Nanobody mutations at the surface of an Anaerovibrio PqqD family protein

The surface this nanobody covers has three parts: a greasy helix rich in phenylalanine, an exposed strand edge, and a neighbouring patch formed by further helices. The target is a PqqD family protein from Anaerovibrio, possibly a single domain of it. Structures and outcomes here are computed rather than measured, so every judgement of binding rests on a predicted interface.

Target: MLKPKNIFDLAYARNPAISWRQDEEGLVELTVENKGFFNRLVQKVFNRPAISYIKLDAIGSLVWLQLGQKDDVLSISEAVKEKFGQEAEPLLQRLGQFFNIMEQHQLIIRK

Starting nanobody: DVQLVESGGGSVQAGGSLRLSCAASGKNLRIDIGGWFRQAPGKEREGVAAGDSSDGSTYYADSVKGRFTVSLDNAENTVYLQMNSLKPEDTALYYCAALISQPGPGIKYIKSYYWGQGTQVTVSS

The two are predicted to dock like this:
């Protein structure tokens, strides 16, 4: 069972090894190198990059950009709520799921 | 988390057929590219067949062309390999791999590569 009651006590930082950029709409795109025989097949035969990549939506992009300035989940959640209001609800559940996925893929590091 | 689970392996006489399945477990996923690899004892791993769901294009190793058919079913989140006219040299551990897309909270998509544990195919004369 997760410890869901207080993700606001948690802090995260970006993994500095992860390459990322913003597109023209301001959305964040992250890239992760993968190596392996299947990735080489996919690249050679289907002309697809031999990398995994993650495209964040507007809310996720704001969170990622905030992590460049602050590390505590509470402060980040306040920025999300201020910008997106009801669109971000249920905020606790969505941020928890977002941070879990990002940590699982080693895109962020728990402090 | 996404997990690929193979099934359909077993023993068969030469000339026979087997159908392998690879089910992707997880929610709201799409198999962009799915494929099959095999490794016989003492041999290097080799690509067998793969398909791209975006345009229907396929790849087959020369040794299996005309005998094997790969297909992807995104309604069932499953990659199939139909193996006909099997030969003893097709004996190997077969495992699937896939490039899978998923959305998530704050995430338009994650495109990542996954691999299964493998299923044994044995073809006897």
């Amino acid at each position: 069972m997760l410890k869901p009651k207080n993700i606001f006590d948690l802090a995260y930082a970006r993994n500095p090894a992860i390459s990322w950029r913003q597109d023209e709409e301001g959305l964040v795109e992250l890239t992760v190198e993968n190596k392996g025989f299947f990735n080489r097949l996919v690249q050679k035969v289907f002309n697809r990059p031999a990398i995994s990549y993650i495209k964040l939506d507007a809310i996720g992009s704001l969170v990622w950009l905030q992590l460049g300035q602050k590390d505590d989940v509470l402060s980040i959640s306040e920025a999300v709520k201020e910008k997106f209001g009801q669109e971000a609800e249920p905020l606790l559940q969505r941020l928890g799921q977002f941070f879990n996925i990002m940590e699982q893929h080693q895109l962020i590091i728990r402090k | 988390d996404v997990q690929l689970v193979e099934s359909g392996g077993g023993s068969v006489q030469a000339g026979g057929s087997l159908r392998l399945s690879c089910a992707a477990s997880g929610k709201n996923l799409r198999i962009d590219i799915g494929g099959w690899f095999r490794q016989a004892p003492g041999k290097e791993r080799e690509g067998v067949a793969a398909g791209d769901s975006s345009d229907g294009s396929t790849y087959y190793a020369d040794s299996v062309k005309g005998r094997f058919t790969v297909s992807l079913d995104n309604a069932e989140n499953t990659v199939y390999l139909q193996m006909n006219s099997l030969k003893p040299e097709d004996t190997a551990l077969y495992y699937c791999a896939a490039l899978i897309s998923q959305p998530g909270p704050g995430i338009k998509y994650i495109k990542s590569y996954y691999w299964g544990q493998g299923t044994q195919v044995t073809v006897s004369s």

Numbering is sequential along each chain rather than following an antibody scheme. At the start, the binder's framework, CDR1 and CDR2 meet the greasy helix around target F37, F38, V42 and F46, and the nearby loop residue R48. CDR3 pairs with the strand at target Y53 and K55 and reaches the helix bearing R94 and F98. Each variant is made from and compared with the current lead, initially the starting design.

I33F places an aromatic ring in CDR1, where the isoleucine rests against target F38, V42, F46 and R48. The variant ranks about level with the start and is not kept. The ring touches only F46 and R48, while the binder's framework F37 shifts toward target V42, V45 and F46. The extra bulk seems to rearrange the packing without improving it.

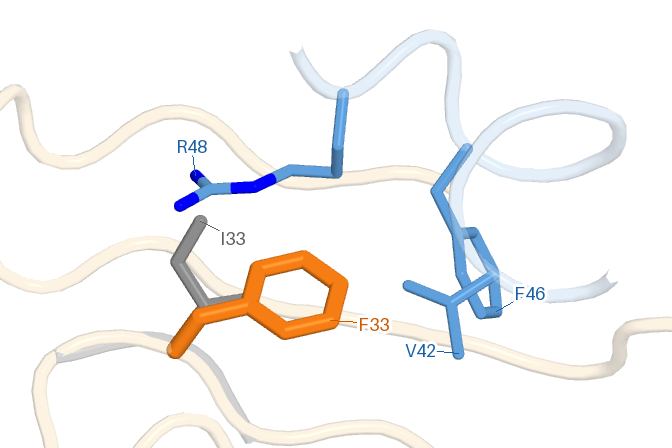
I33F beside target V42, F46 and R48, with the old binder laid onto the new pose, the old side chain gray, the new one orange and target residues blue. Only one of the repeated predictions is pictured each time, with dashes for its possible hydrogen bonds; the text goes by what most predictions agree on, which may be fewer bonds.

G106F+Y109F changes two CDR3 residues. G106 makes only a backbone hydrogen bond to target D57, and Y109 lies against Y53 and K55, pairing with the backbone of the latter. The combination is predicted to boost binding and becomes the current lead. F106 keeps the backbone bond and nestles among target I59, G60, L91, R94, L95 and F98, while F109 repeats the tyrosine's contacts. Filling this largely hydrophobic pocket is the likely source of the gain, though neither mutation is tested alone.

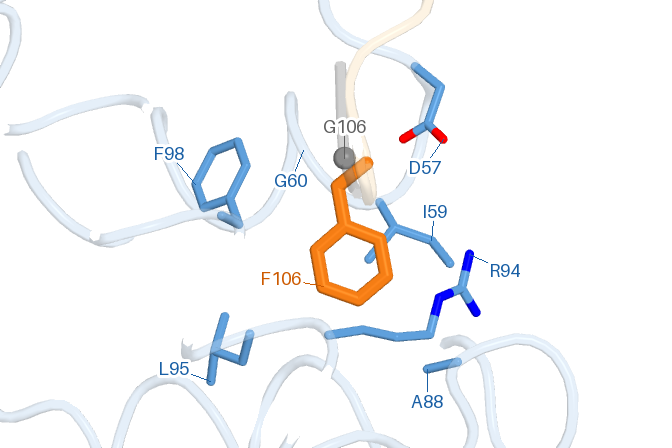
G106F with target D57, I59, G60, A88, R94, L95 and F98.

L99Q makes a CDR3 side chain polar at a spot where leucine only grazes target F38, V42 and R48. Predicted binding is essentially unchanged, and the leucine stays. Glutamine is just as loosely engaged, near F38, R48 and P49, which suggests that the position contributes little in this pose.

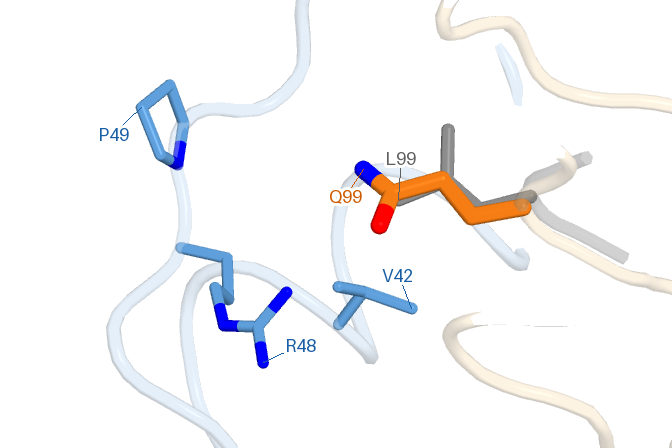
L99Q with target V42, R48 and P49.

A97L+G104D enlarges two small CDR3 residues: A97 touches target F38, and G104 just reaches I101. This variant ranks lower and is dropped. L97 still meets only F38, and D104 sets a carboxylate against the nonpolar I101. Elsewhere, binder S54 loses its hydrogen bond to target R48 and binder I33 leaves V42. Either crowding at F38 or the poorly matched charge could be responsible.

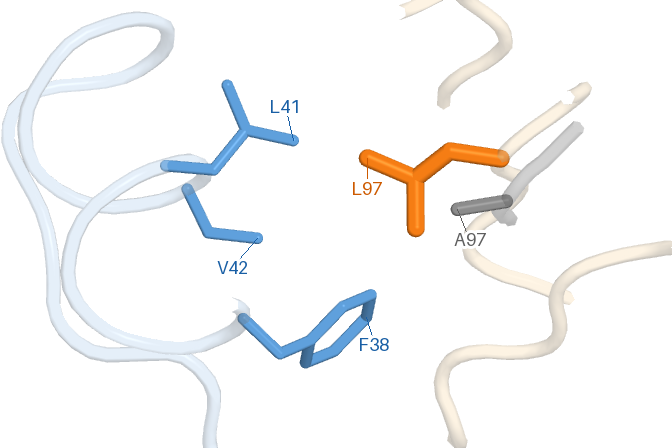
A97L with target F38, L41 and V42.

K108S shortens a CDR3 lysine that lies across target L27, K55 and D57 and bonds to the backbone of K55. The ranking hardly moves, so the lysine is retained. Serine gives up L27 and D57 but preserves the contact and backbone bond with K55. The strand pairing apparently matters more here than the long side chain.

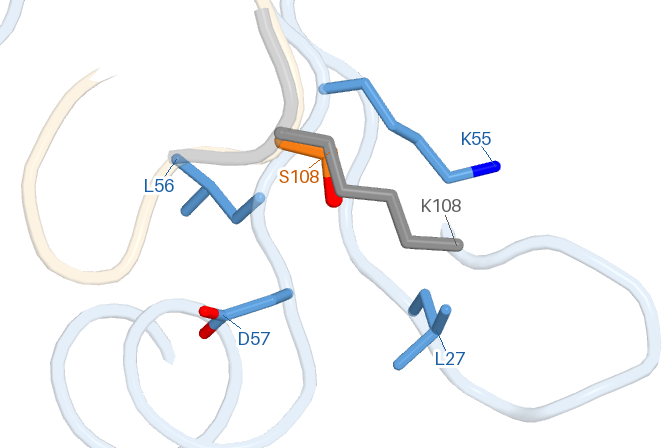
K108S with target L27, K55, L56 and D57.

In P105N+I107L, the CDR3 proline being replaced leans on target R94 and Q97, and the isoleucine on F98 and I101. The pair makes no real difference to predicted binding and is set aside. N105 forms hydrogen bonds to R94 and Q97, and L107 covers the same hydrophobic residues as before. Exposed hydrogen bonds often gain little because water already satisfies those groups, which may be the case here.

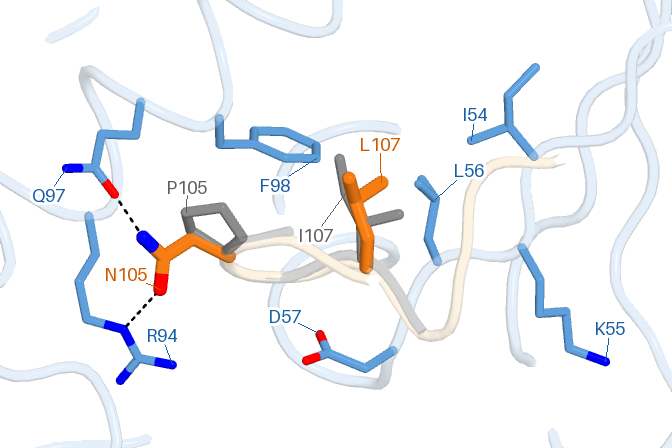
I107L and P105N with target I54, K55, L56, D57, R94, Q97 and F98.

I33A+K111D trims the CDR1 isoleucine that touches target F38, V42, F46 and R48, and reverses the charge of a CDR3 lysine that pairs with the Y53 backbone and sits close to R48. It ranks higher, and both mutations are carried forward. A33 touches only F46, and binder F37 picks up target V45 and F46. D111 keeps the backbone bond without holding a positive charge near the arginine. Relief of that repulsion is a plausible explanation, but the room left by alanine may also help.

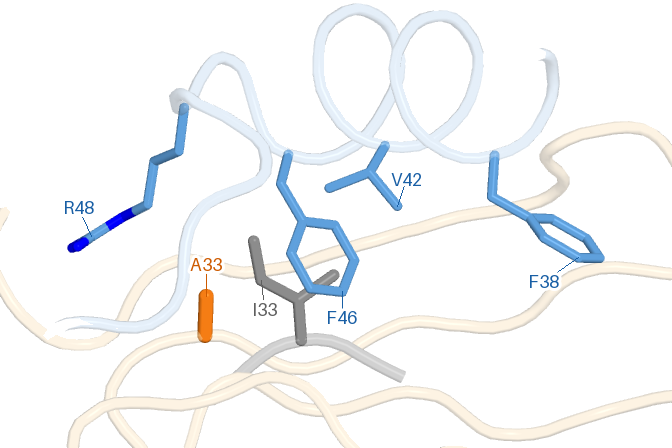
I33A with target F38, V42, F46 and R48.

L99S+Y113R replaces two CDR3 side chains. In the current lead, L99 rests on target R48, while Y113 covers target V42, F46, A50 and I51 and bonds to the backbone of P49. The variant is predicted to diminish binding and is discarded. S99 makes only glancing contact, and R113 keeps the P49 bond but none of the ring's packing. Binder S54 and S112 also lose hydrogen bonds. Reduced packing and a new positive charge in the neighbourhood of R48 are both possible causes.

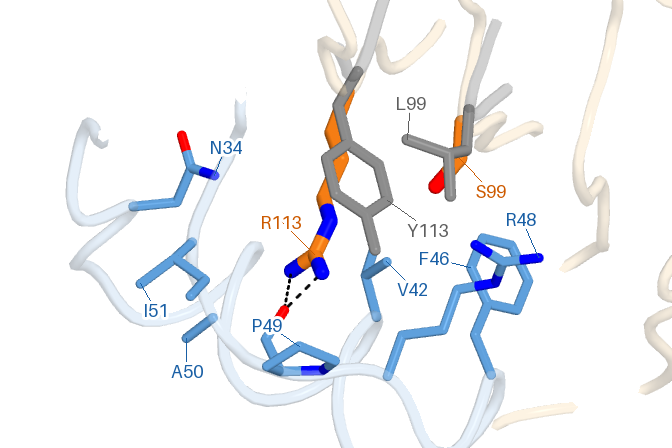
Y113R and L99S with target N34, V42, F46, R48, P49, A50 and I51.

D52L+F106W alters the CDR2 aspartate that forms a salt bridge with target R48 and the CDR3 phenylalanine in the pocket around I59, L95 and F98. The result ranks below the current lead. L52 touches F46 but cannot pair with the arginine. W106 keeps the D57 backbone bond and extends to target V63, V80 and A88. The broken salt bridge may outweigh that added reach, or tryptophan may strain the pocket; this variant cannot separate the two.

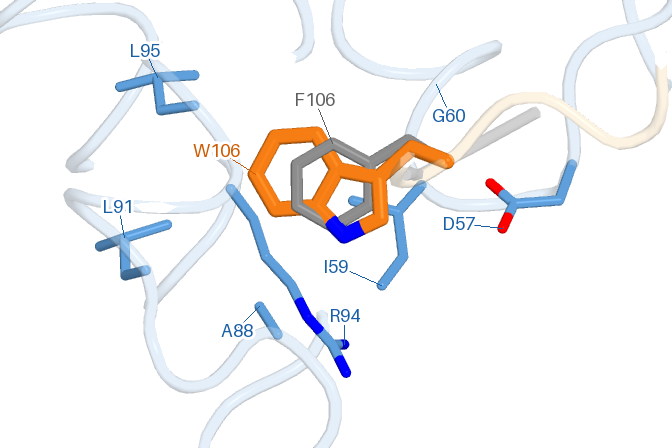
F106W with target D57, I59, G60, A88, L91, R94 and L95.

Y113E puts an acid in place of the CDR3 tyrosine that spans target V42, F46, A50 and I51 and bonds to P49. Predicted binding is boosted, making this the current lead. Glutamate takes up a different site, against target G36 and F38, with hydrogen bonds to N39 and to the backbone of F37, F38 and N39. Binder A33 and F37 shift onto target F38. The first turn of a helix has unpaired backbone NH groups and a partial positive charge, so the carboxylate probably acts as a helix cap.

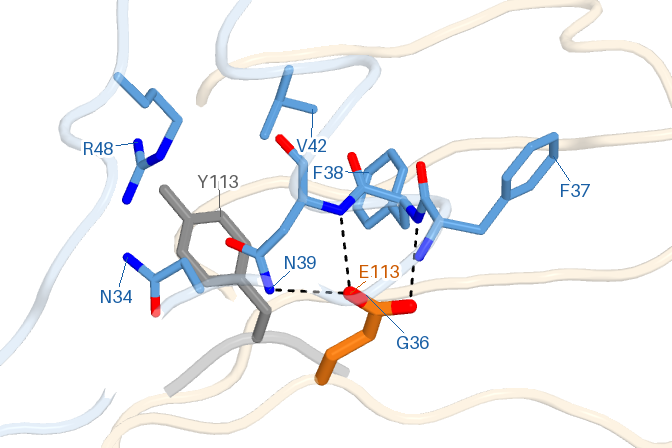
Y113E with target N34, G36, F37, F38, N39, V42 and R48.

A33L+A50L enlarges two alanines facing the greasy helix, A33 of CDR1 on target F38 and A50 of CDR2 on F38 and F46. The variant ranks far lower. L33 still touches F38 and L50 meets V42 and F46, but binder F37 and R45 both lose target F37, and binder D52 loses F46. Together the leucines seem to wedge the helix away from its seat on the framework.

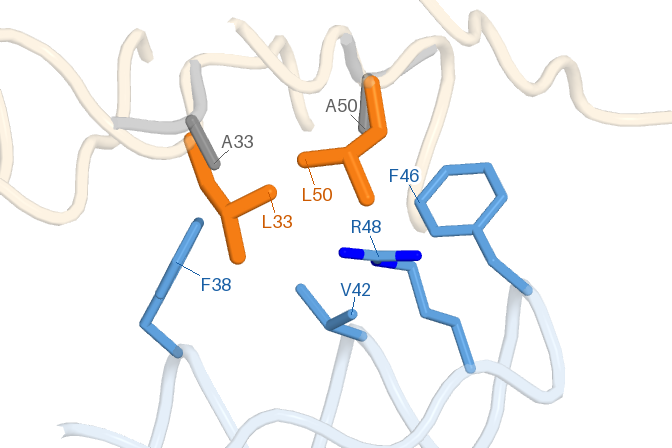
A50L and A33L with target F38, V42, F46 and R48, the old binder laid onto the new pose.

D32E+L99E lengthens a CDR1 aspartate that brushes target R48 and charges the CDR3 leucine, which now lies on F38 and N39. Predicted binding diminishes sharply. The backbone of E32 bonds to R48 and E99 forms a salt bridge with it, but the leucine's packing is gone and binder A50 leaves F38. The new bonds may not repay the loss of a hydrophobic contact and the crowding of acids near binder D52, D111 and E113.

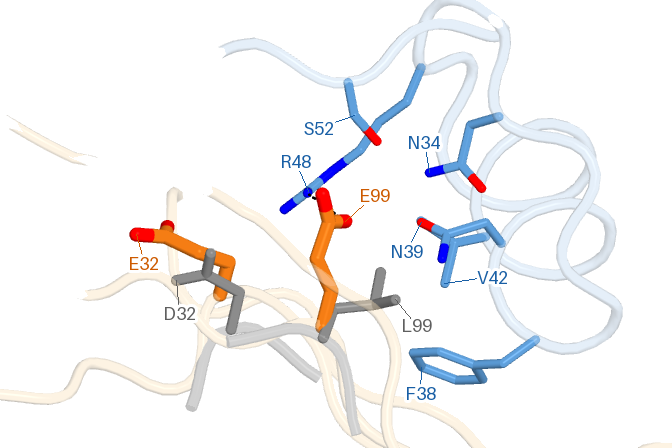
L99E and D32E with target N34, F38, N39, V42, R48 and S52.

G35L+F109M adds a side chain to a CDR1 glycine that is hardly in contact with target F38, and removes the CDR3 ring that lies on Y53 and K55. It falls far below the current lead. L35 reaches F38, L41 and V42, but binder A33 and F37 lose target F38, and binder R45 loses target F37. M109 retains only the backbone bond to K55. Displacement of the helix and poorer cover of the strand could each contribute.

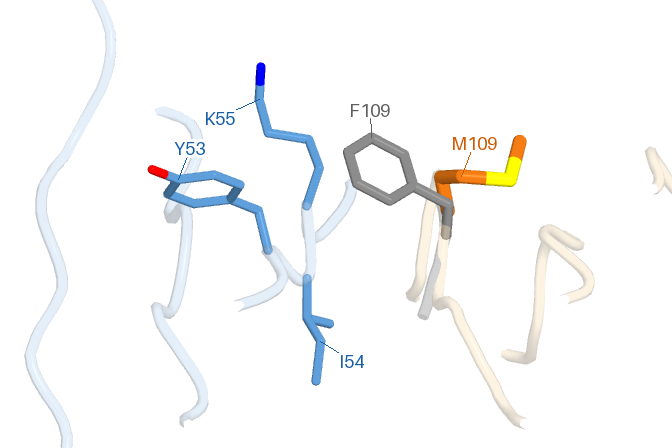
F109M with target Y53, I54 and K55.

G51S+D52S changes adjacent CDR2 residues. G51 skims target F46, while D52 touches F46 and holds the salt bridge to R48. This pair ranks lower. S51 adds no substantial contact, and S52 keeps F46 but offers the arginine only a neutral hydrogen bond. Both variants that remove D52 fare worse, which points to the charge pair, although each carries a second mutation.

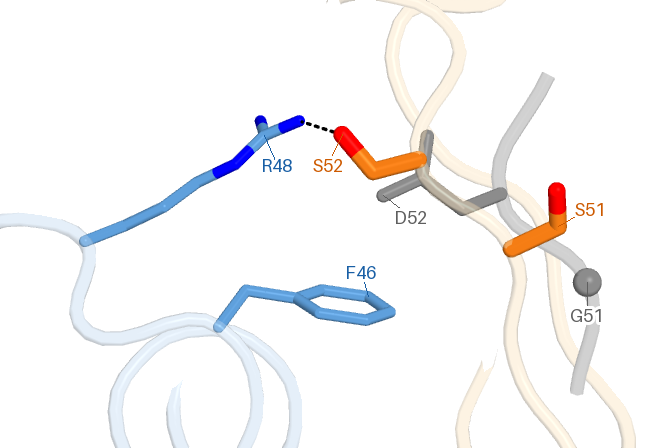
D52S and G51S with target F46 and R48.

A33V+G34E modifies two CDR1 residues at target F38, which the alanine contacts and the glycine only approaches. The prediction is for diminished binding. V33 spreads over F38, V42, F46 and R48, E34 finds no real partner, and binder A50 loses F38. Since isoleucine and phenylalanine rank alike at position 33 in the starting design, size there may not be the whole story; an unpaired acid beside the greasy helix is also suspect.

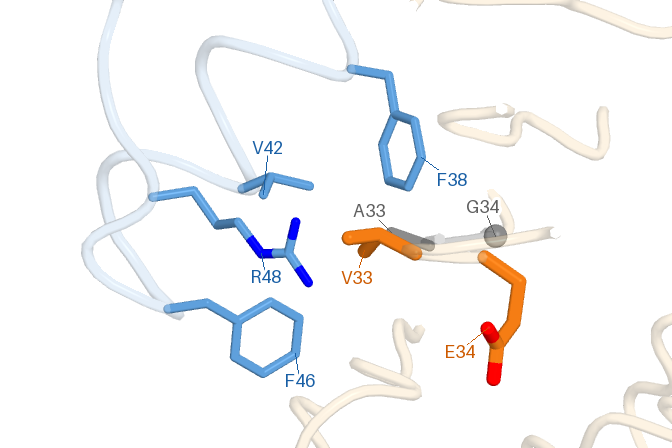
A33V and G34E with target F38, V42, F46 and R48.

E113M substitutes a nonpolar chain of similar length for the CDR3 glutamate bonded to target F37, F38 and N39. The variant ranks lower. Methionine loses all of those hydrogen bonds and settles on F46, and binder A33 and F37 slide from target F38 back toward F46. As a single mutation, it supports the idea that the carboxylate anchors the start of the helix.

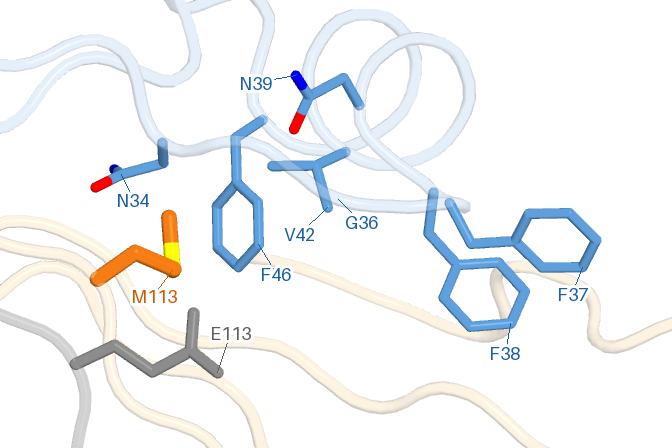
E113M with target N34, G36, F37, F38, N39, V42 and F46.

I107D+E113S replaces the CDR3 isoleucine on target F98 and I101 along with the glutamate at the helix tip. A large drop in binding is predicted. D107 abandons its hydrophobic partners for L56, binder K108 loses its backbone bond to K55, and S113 keeps only a hydrogen bond to N39. The pair appears to weaken the strand pairing and the helix cap at once.

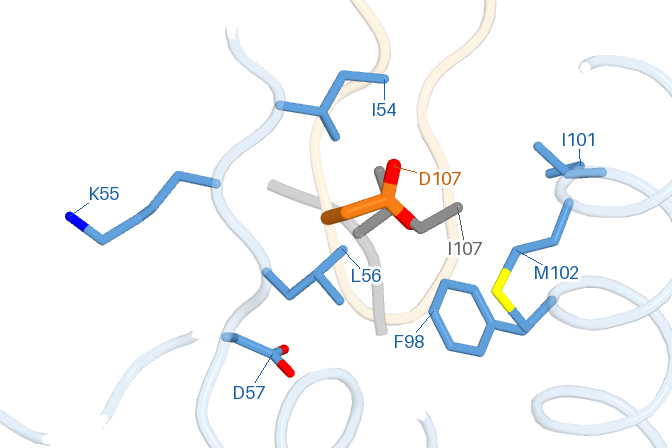
I107D with target I54, K55, L56, D57, F98, I101 and M102.

The best design overall carries I33A+G106F+Y109F+K111D+Y113E. It ranks far higher than the start, and its interface is predicted with confidence.

Final nanobody: DVQLVESGGGSVQAGGSLRLSCAASGKNLRIDAGGWFRQAPGKEREGVAAGDSSDGSTYYADSVKGRFTVSLDNAENTVYLQMNSLKPEDTALYYCAALISQPGPFIKFIDSEYWGQGTQVTVSS

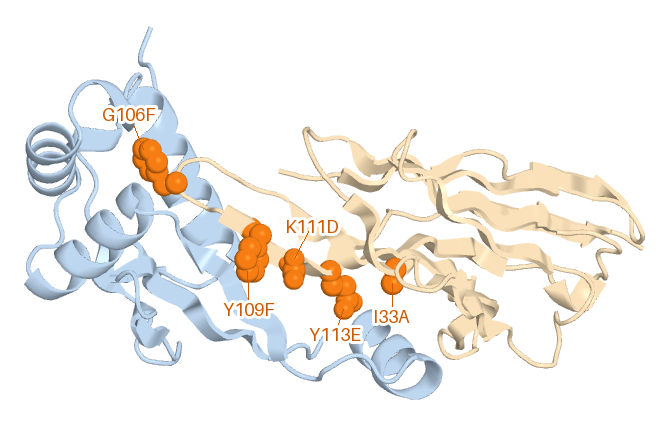
The final complex, with the target pale blue, the binder pale orange and side chains that differ from the start as orange spheres.

The predictions favor a binder whose CDR3 pairs with the backbone of target Y53, K55 and D57. Along that loop they favor phenylalanine at 106 for the pocket by target I59, L95 and F98, isoleucine or leucine at 107 against F98 and I101, and an aromatic ring at 109 over Y53 and K55. Binder positions 105 and 108 look more tolerant. Acids suit particular places: glutamate at 113 to cap the helix at target F37 to N39, aspartate at 52 to pair with R48, and aspartate rather than lysine at 111. The greasy helix is best received by framework F37 and W115, with Y59 and L99, around small residues at 33, 34, 35, 50 and 97.

Apart from position 113, these preferences are mostly inferred from paired mutations. The changes to avoid, by the same predictions, are added bulk in the hollow that receives target F38, acids against hydrophobic surface, extra positive charge near R48, and anything that disturbs the strand pairing or the helix cap.